Interviewer: The target is an HTH marR-type domain-containing protein from Halobacteria.

Target sequence: MSATEPDSEADSPDPNESLTELPPSSKLVYKVIEYEGSMTQEEIAAESRLCARTVRYALGKLEDAGLVTSRVHLEDARQSKYQLAD

Starting nanobody, numbered sequentially along its chain: QVQLVESGGGLVQPGGSLRLSCAASGFALGSNLMTWVRQAPGKGPEWIADIIVQFVLYRDDSTKGRFTISRDNAKNTLYLQMTSLKPEDTALYYCTADDISDDDFDEPSKYRGPGTQVTVSS

Structure prediction before any mutation:
């Protein structure tokens, strides 16, 4: 369970606790992805009304916190799709 | 200039309901991340709920389904509707505001109110 993530603590995981520590833009991006499902950065920017730089920053924070994951878009390798982590 | 003032707390019996208000002045609360937080004696602050743009987030714990965050932009006021109150809900409840466009600074909440006490006891 927490063998590779000491102190993930994990015995009572609460993704909302991880969100509490993040900037407002990261929280907004998280909710947009939660509502819409898998999205590209451009789609996130359109739905959140945040600029591209802010979306990239927010996604970085979310990935670092383990809340969002990405994968390469199979139809366009220049893009990634982002979704909530399981 | 910027001010948040909570009200609506008090003494209530278990199973009761309260609606807390957080009146904002000096800024439009609809352009901020607005949060309800509580702090029980001897404990650290406990995040309850956020409202940001049209989305809400709730703490996934024993308050789930019992507390509802909302806002009224015309009154510039944030609300927390609490139902089925329990003794463990006893705490100082306060709101915070944080600017959504404040991306490049990982700062704590920009503003908070002094809070309103909620006491659930028979």
């Amino acid at each position: 369970m927490s063998a590779t993530e000491p102190d993930s603590e994990a015995d009572s995981p609460d993704p909302n606790e991880s969100l509490t520590e993040l900037p407002p833009s990261s929280k907004l991006v998280y909710k947009v992805i939660e509502y819409e499902g898998s999205m590209t950065q451009e789609e996130i920017a359109a739905e959140s009304r945040l600029c591209a730089r802010t979306v990239r920053y927010a996604l970085g924070k979310l990935e670092d916190a383990g809340l969002v994951t990405s994968r390469v878009h199979l139809e366009d390798a220049r893009q990634s799709k982002y979704q909530l982590a399981d | 200039q910027v001010q948040l003032v909570e009200s609506g707390g008090g003494l209530v019996q278990p199973g009761g309901s309260l609606r807390l208000s957080c009146a904002a002045s000096g800024f439009a609360l609809g352009s901020n991340l607005m949060t309800w937080v509580r702090q029980a004696p001897g404990k650290g602050p406990e995040w309850i709920a956020d409202i940001i743009v049209q989305f809400v987030l709730y703490r996934d714990d024993s308050t789930k389904g019992r507390f509802t965050i909302s806002r009224d932009n015309a009154k510039n006021t944030l609300y927390l509707q609490m139902t089925s109150l329990k003794p463990e809900d006893t705490a100082l409840y306060y709101c915070t505001a944080d600017d959504i466009s404040d991306d490049d600074f990982d700062e704590p909440s920009k503003y908070r109110g002094p809070g309103t006490q909620v006491t659930v006891s028979s």

Every structure and binding effect we discuss is computed rather than measured.

The first substitution is I100Y, in the binder's CDR3, where isoleucine only grazes target P24, S25, L28 and L50. Is this variant predicted to bind worse than the starting design?

Designer: Yes, worse, so the start remains the incumbent. No reliable binding pose emerges. The larger ring may be hard to accommodate in these surroundings.

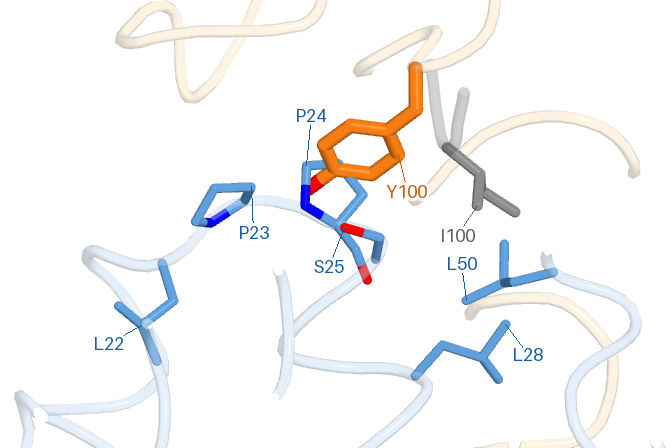
I100Y overlaid on the earlier pose near target L22, P23, P24, S25, L28 and L50, with the old side chain gray, the new one orange and target residues blue. Throughout, dashed lines are the polar contacts of just the one model drawn; only those that persist from model to model count as bonds in the text.

Interviewer: L33M+I100Y pairs that tyrosine with a change in CDR1, where L33 rests against target P24 and K27. Does the pair tend to improve or spoil binding?

Designer: It tends to improve predicted binding, and becomes the incumbent. M33 keeps both partners, Y100 settles against target P24 and L28, and binder D104 reaches target Y57. Methionine makes the difference when tyrosine is present, perhaps because its flexibility lets the ring fit. Its effect alone is unknown.

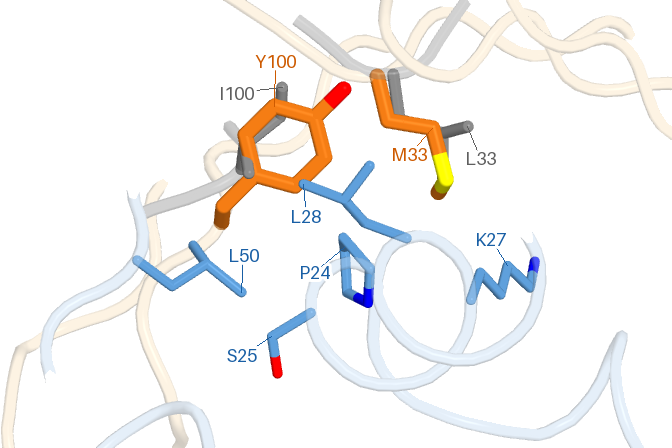
L33M+I100Y with target P24, S25, K27, L28 and L50.

Interviewer: D99, in CDR3, has no lasting contact with the target. Is D99F deleterious to binding?

Designer: Yes, it is predicted to be, so D99 stays. Phenylalanine finds no steady partner either, and binder D104 loses target Y57. The aspartate may help shape the loop.

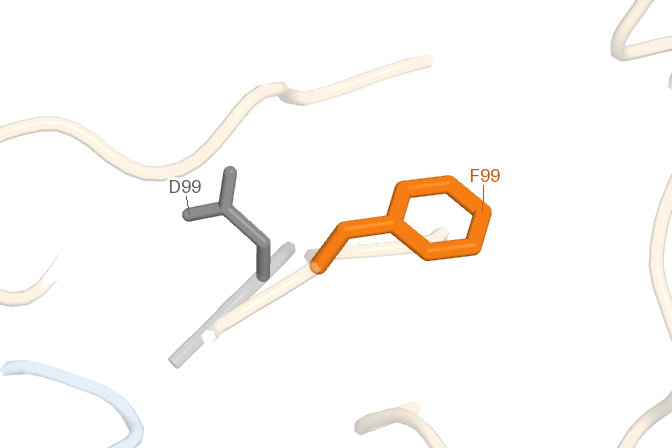
D99F, with no target residue near enough to draw.

Interviewer: Consider I52F+F55E, in CDR2. I52 touches target L28, while F55 lies against L28, K31, V32 and Y35. Does this raise, lower or preserve binding?

Designer: It lowers predicted binding sharply, leaving no convincing pose. A carboxylate probably suits that largely nonpolar patch poorly, though the added bulk at binder position 52 could also be responsible.

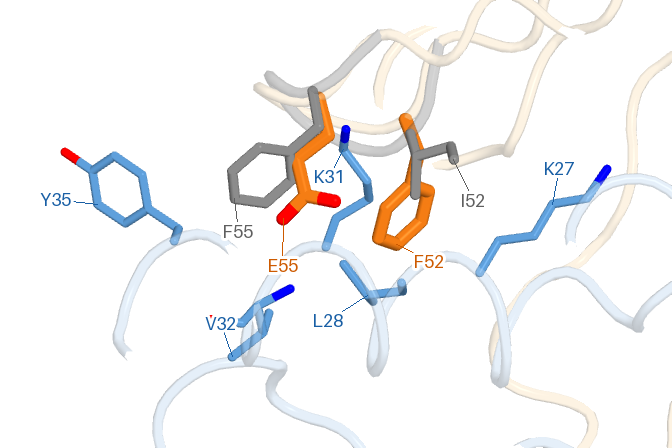
I52F+F55E overlaid on the earlier pose, with target K27, L28, K31, V32 and Y35.

Interviewer: Assume F55M+D104L is introduced, replacing the same ring and the CDR3 aspartate that touches target Y57. Is binding predicted to drop?

Designer: Yes, it is predicted to drop steeply, and the binder cannot be placed reliably. Methionine is hydrophobic but lacks a flat face, which may matter here. I cannot separate its effect from that of D104L.

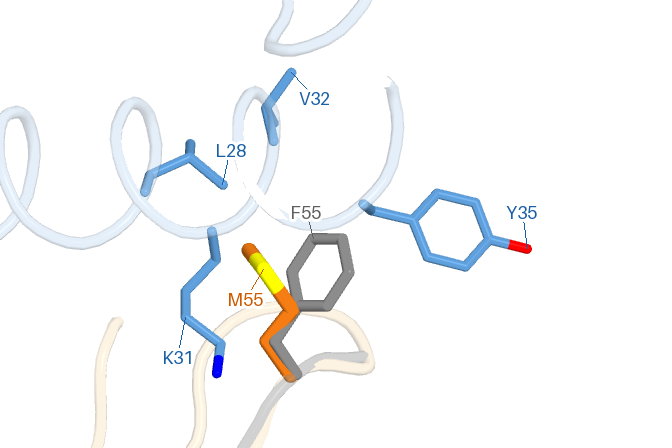
F55M overlaid on the earlier pose, with target L28, K31, V32 and Y35.

Interviewer: Binder D50 lies against target K27 and forms a salt bridge with it, while binder D102 just brushes target T54. Is D50Y+D102L worse at binding than the incumbent?

Designer: Yes, far worse in the prediction, with no dependable pose. Tyrosine cannot balance the lysine's charge, so losing the bridge is a plausible cause, although D102L may contribute.

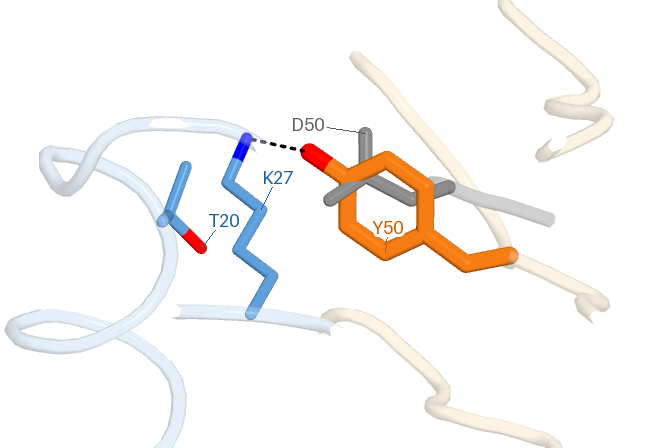
D50Y with target T20 and K27.

Interviewer: F55L alone replaces the ring covering target L28, K31, V32 and Y35. Does it tend to improve or spoil binding?

Designer: It spoils predicted binding severely, and no trustworthy pose remains. This time the loss belongs to binder position 55 alone. Hydrophobicity is apparently insufficient: the smaller, branched leucine probably cannot span this helical surface as the ring does.

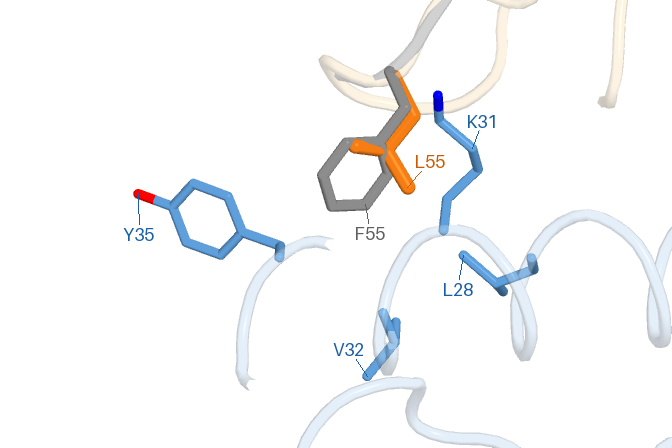
F55L overlaid on the earlier pose, with target L28, K31, V32 and Y35.

Interviewer: Back in CDR3, D99 has no steady partner and F105 only skims target R53 and Y57. Is D99K+F105L deleterious?

Designer: Yes, the prediction is for weaker binding. K99 grazes target P24 and L105 rests on target Y57, but binder D104 loses its hold on that tyrosine. The same contact disappears with D99F, which fits a role for D99 in shaping the loop without clearing F105L of blame.

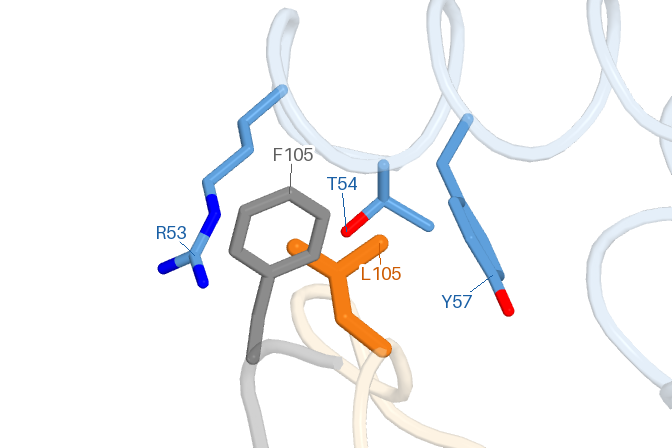
F105L with target R53, T54 and Y57.

Interviewer: Consider F55T+F105D, which replaces both the ring on the target's L28 patch and the one near its R53 and Y57. Does binding rise, fall or hold?

Designer: Predicted binding falls a long way, with no credible pose. Small, polar threonine probably leaves the patch uncovered, though the new aspartate may carry its own cost.

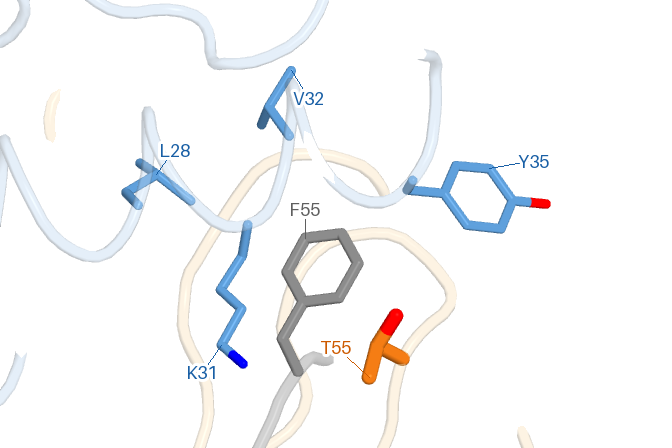
F55T with target L28, K31, V32 and Y35.

Interviewer: Assume V53R is introduced in CDR2, where valine touches target L28. Is binding predicted to drop?

Designer: No, it is predicted to rise, and this variant becomes the incumbent. The pose shifts. Binder R53 still touches target L28, lies along R49 and hydrogen-bonds to the backbone of S48. Binder D102 gains contact with target L50 and C51, while binder D104 leaves target Y57. Arginine's long stem seems to preserve the nonpolar contact while its tip reaches a new partner. Together, the gains apparently outweigh having a positive charge beside target R49.

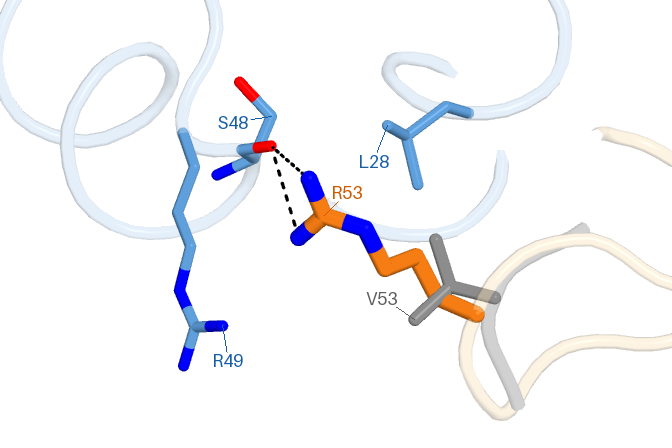
V53R with target L28, S48 and R49.

Interviewer: Binder D102 now also hydrogen-bonds to the backbone of target C51, and binder F55 keeps its four partners. Is F55I+D102S worse at binding than the incumbent?

Designer: Yes, it is predicted to be much worse, with no reliable placement. Isoleucine may share leucine's inability to replace the ring, and serine may give up the aspartate's contacts. Either could contribute.

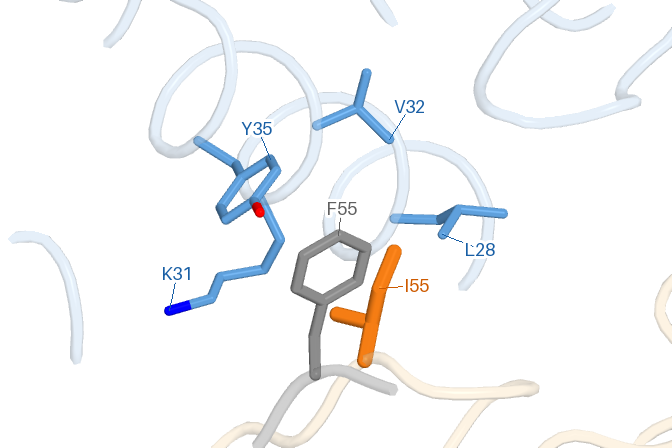
F55I with target L28, K31, V32 and Y35.

Interviewer: Binder I52 and Y100 both sit against target P24 and L28. Tell me whether I52Y+Y100V tends to improve or spoil binding.

Designer: It tends to spoil modelled binding. The binder shifts: Y52 touches target L28 and hydrogen-bonds to the S48 backbone, while V100 meets target R49. Binder F105 gains target S25 and L50, and binder D106 gains target P23. However, binder M33 loses target P24, and binder D50 loses both its packing and its salt bridge with target K27. The new contacts seem not to repay those losses.

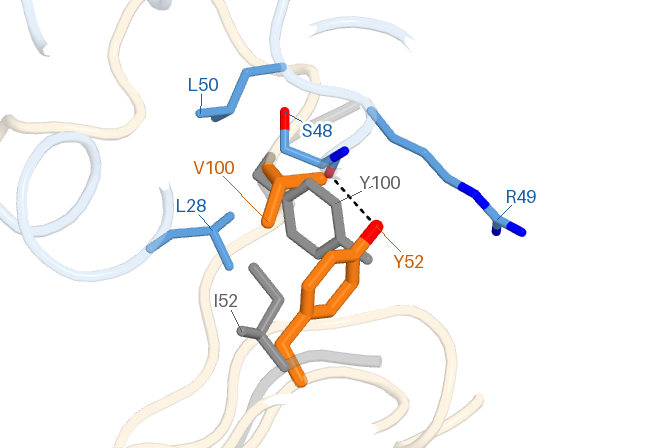
I52Y+Y100V, with the earlier binder overlaid on the new pose beside target L28, S48, R49 and L50.

Interviewer: Binder F55 still lies across target L28, K31, V32 and Y35. Is F55P deleterious to binding?

Designer: Yes, it is predicted to be highly deleterious, and no clear pose emerges. Proline removes the aromatic face and constrains the backbone, so it may both uncover the patch and distort CDR2.

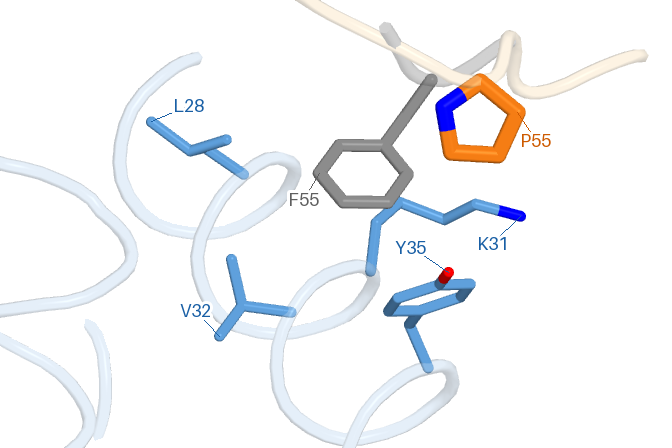
F55P overlaid on the earlier pose, with target L28, K31, V32 and Y35.

Interviewer: Consider L57I+P108G. L57, in CDR2, contacts target L19, K27 and K31, while P108, in CDR3, has no steady partner. Does the pair raise, lower or preserve binding?

Designer: It raises predicted binding, and both substitutions join the incumbent. I57 keeps the same three partners, and G108 has no lasting contact. Binder R59 now rests on target T20 and hydrogen-bonds to its backbone, despite approaching the positive target K27. Binder W47, D50 and D102 lose packing against target T20, K27 and L50 respectively, though the salt bridge survives. Altered branching or a more flexible CDR3 might let the binder settle differently, but the contacts do not reveal which matters.

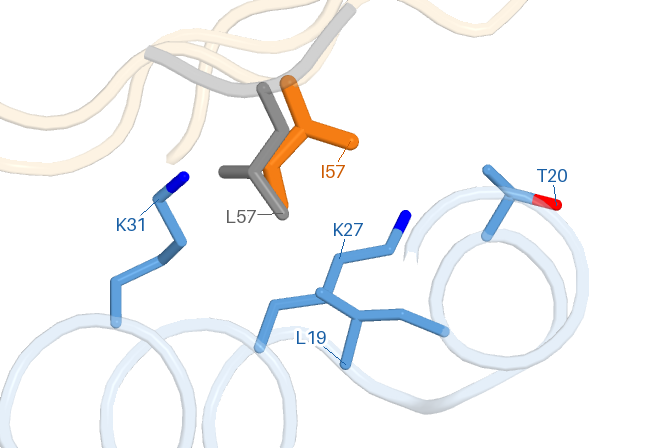
L57I with target L19, T20, K27 and K31.

Interviewer: Assume F55D is introduced, putting aspartate where the binder's ring meets target L28, K31, V32 and Y35. Is binding predicted to drop?

Designer: Yes, it is predicted to drop heavily, with no believable pose. Any attraction to target K31 apparently cannot make up for placing a short, charged side chain on a mostly nonpolar surface.

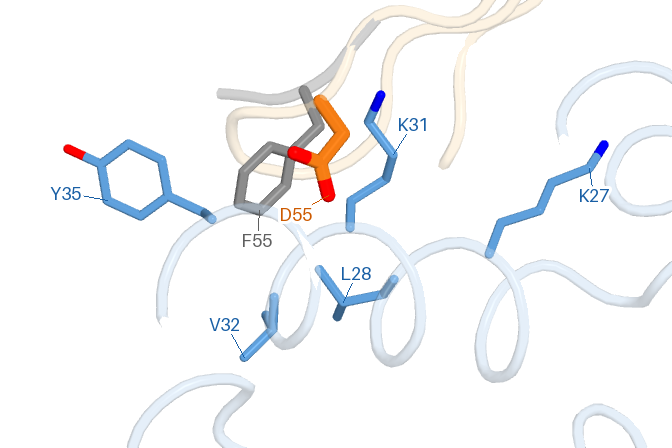
F55D overlaid on the earlier pose, with target K27, L28, K31, V32 and Y35.

Interviewer: Binder I52 touches target P24 and L28, while binder D104 now has no lasting contact. Is I52F+D104F worse at binding than the incumbent?

Designer: Yes, computed binding is far worse, and the placement is uncertain. Every variant with a ring at binder position 52 loses ground, which suggests limited room there, but each carries a second substitution that could be responsible.

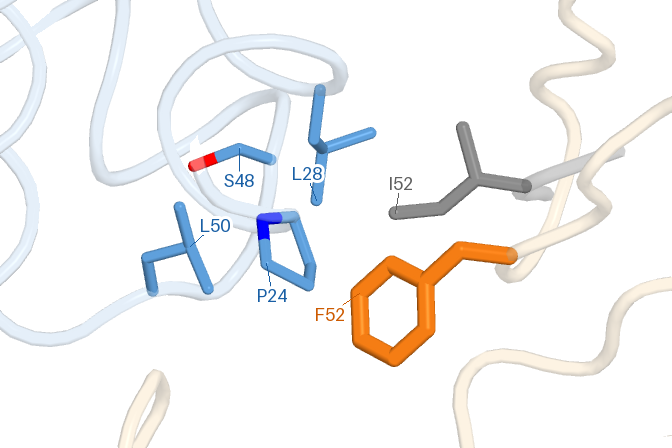
I52F with target P24, L28, S48 and L50.

Interviewer: Which design is best overall?

Designer: The incumbent, carrying L33M+V53R+L57I+I100Y+P108G. It is predicted to bind far better than the start, with moderate confidence in the modelled interface.

Final sequence: QVQLVESGGGLVQPGGSLRLSCAASGFALGSNMMTWVRQAPGKGPEWIADIIRQFVIYRDDSTKGRFTISRDNAKNTLYLQMTSLKPEDTALYYCTADDYSDDDFDEGSKYRGPGTQVTVSS

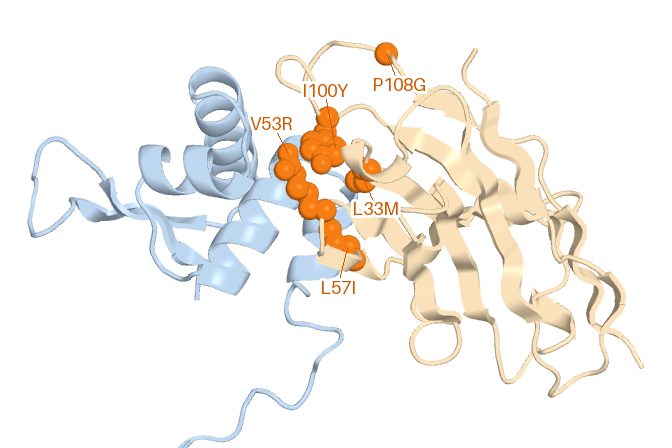
The whole final complex, with the target pale blue, the binder pale orange and side chains that differ from the start as orange spheres.

Interviewer: What does this target want from a binder?

Designer: Above all, the predictions favor phenylalanine at binder position 55, spanning target L28, K31, V32 and Y35. They favor covering target P24 with binder M33, I52 and Y100, the tyrosine helping only alongside the methionine, and keeping an aliphatic side chain at binder position 57 against target L19, K27 and K31.

Around that core, the favored design pairs binder D50 with target K27 and binder D103 with target R53 in salt bridges. Binder R53 and R59 reach the backbones of target S48 and T20, and binder F105 rests on target R53 and Y57.

The predictions argue against aliphatic, polar, acidic or proline replacements for binder F55, and against assuming that binder D99 is free to change because it lacks contacts. Less certainly, since those substitutions come in pairs, they disfavor a ring at binder position 52 and giving up the acid that faces target K27.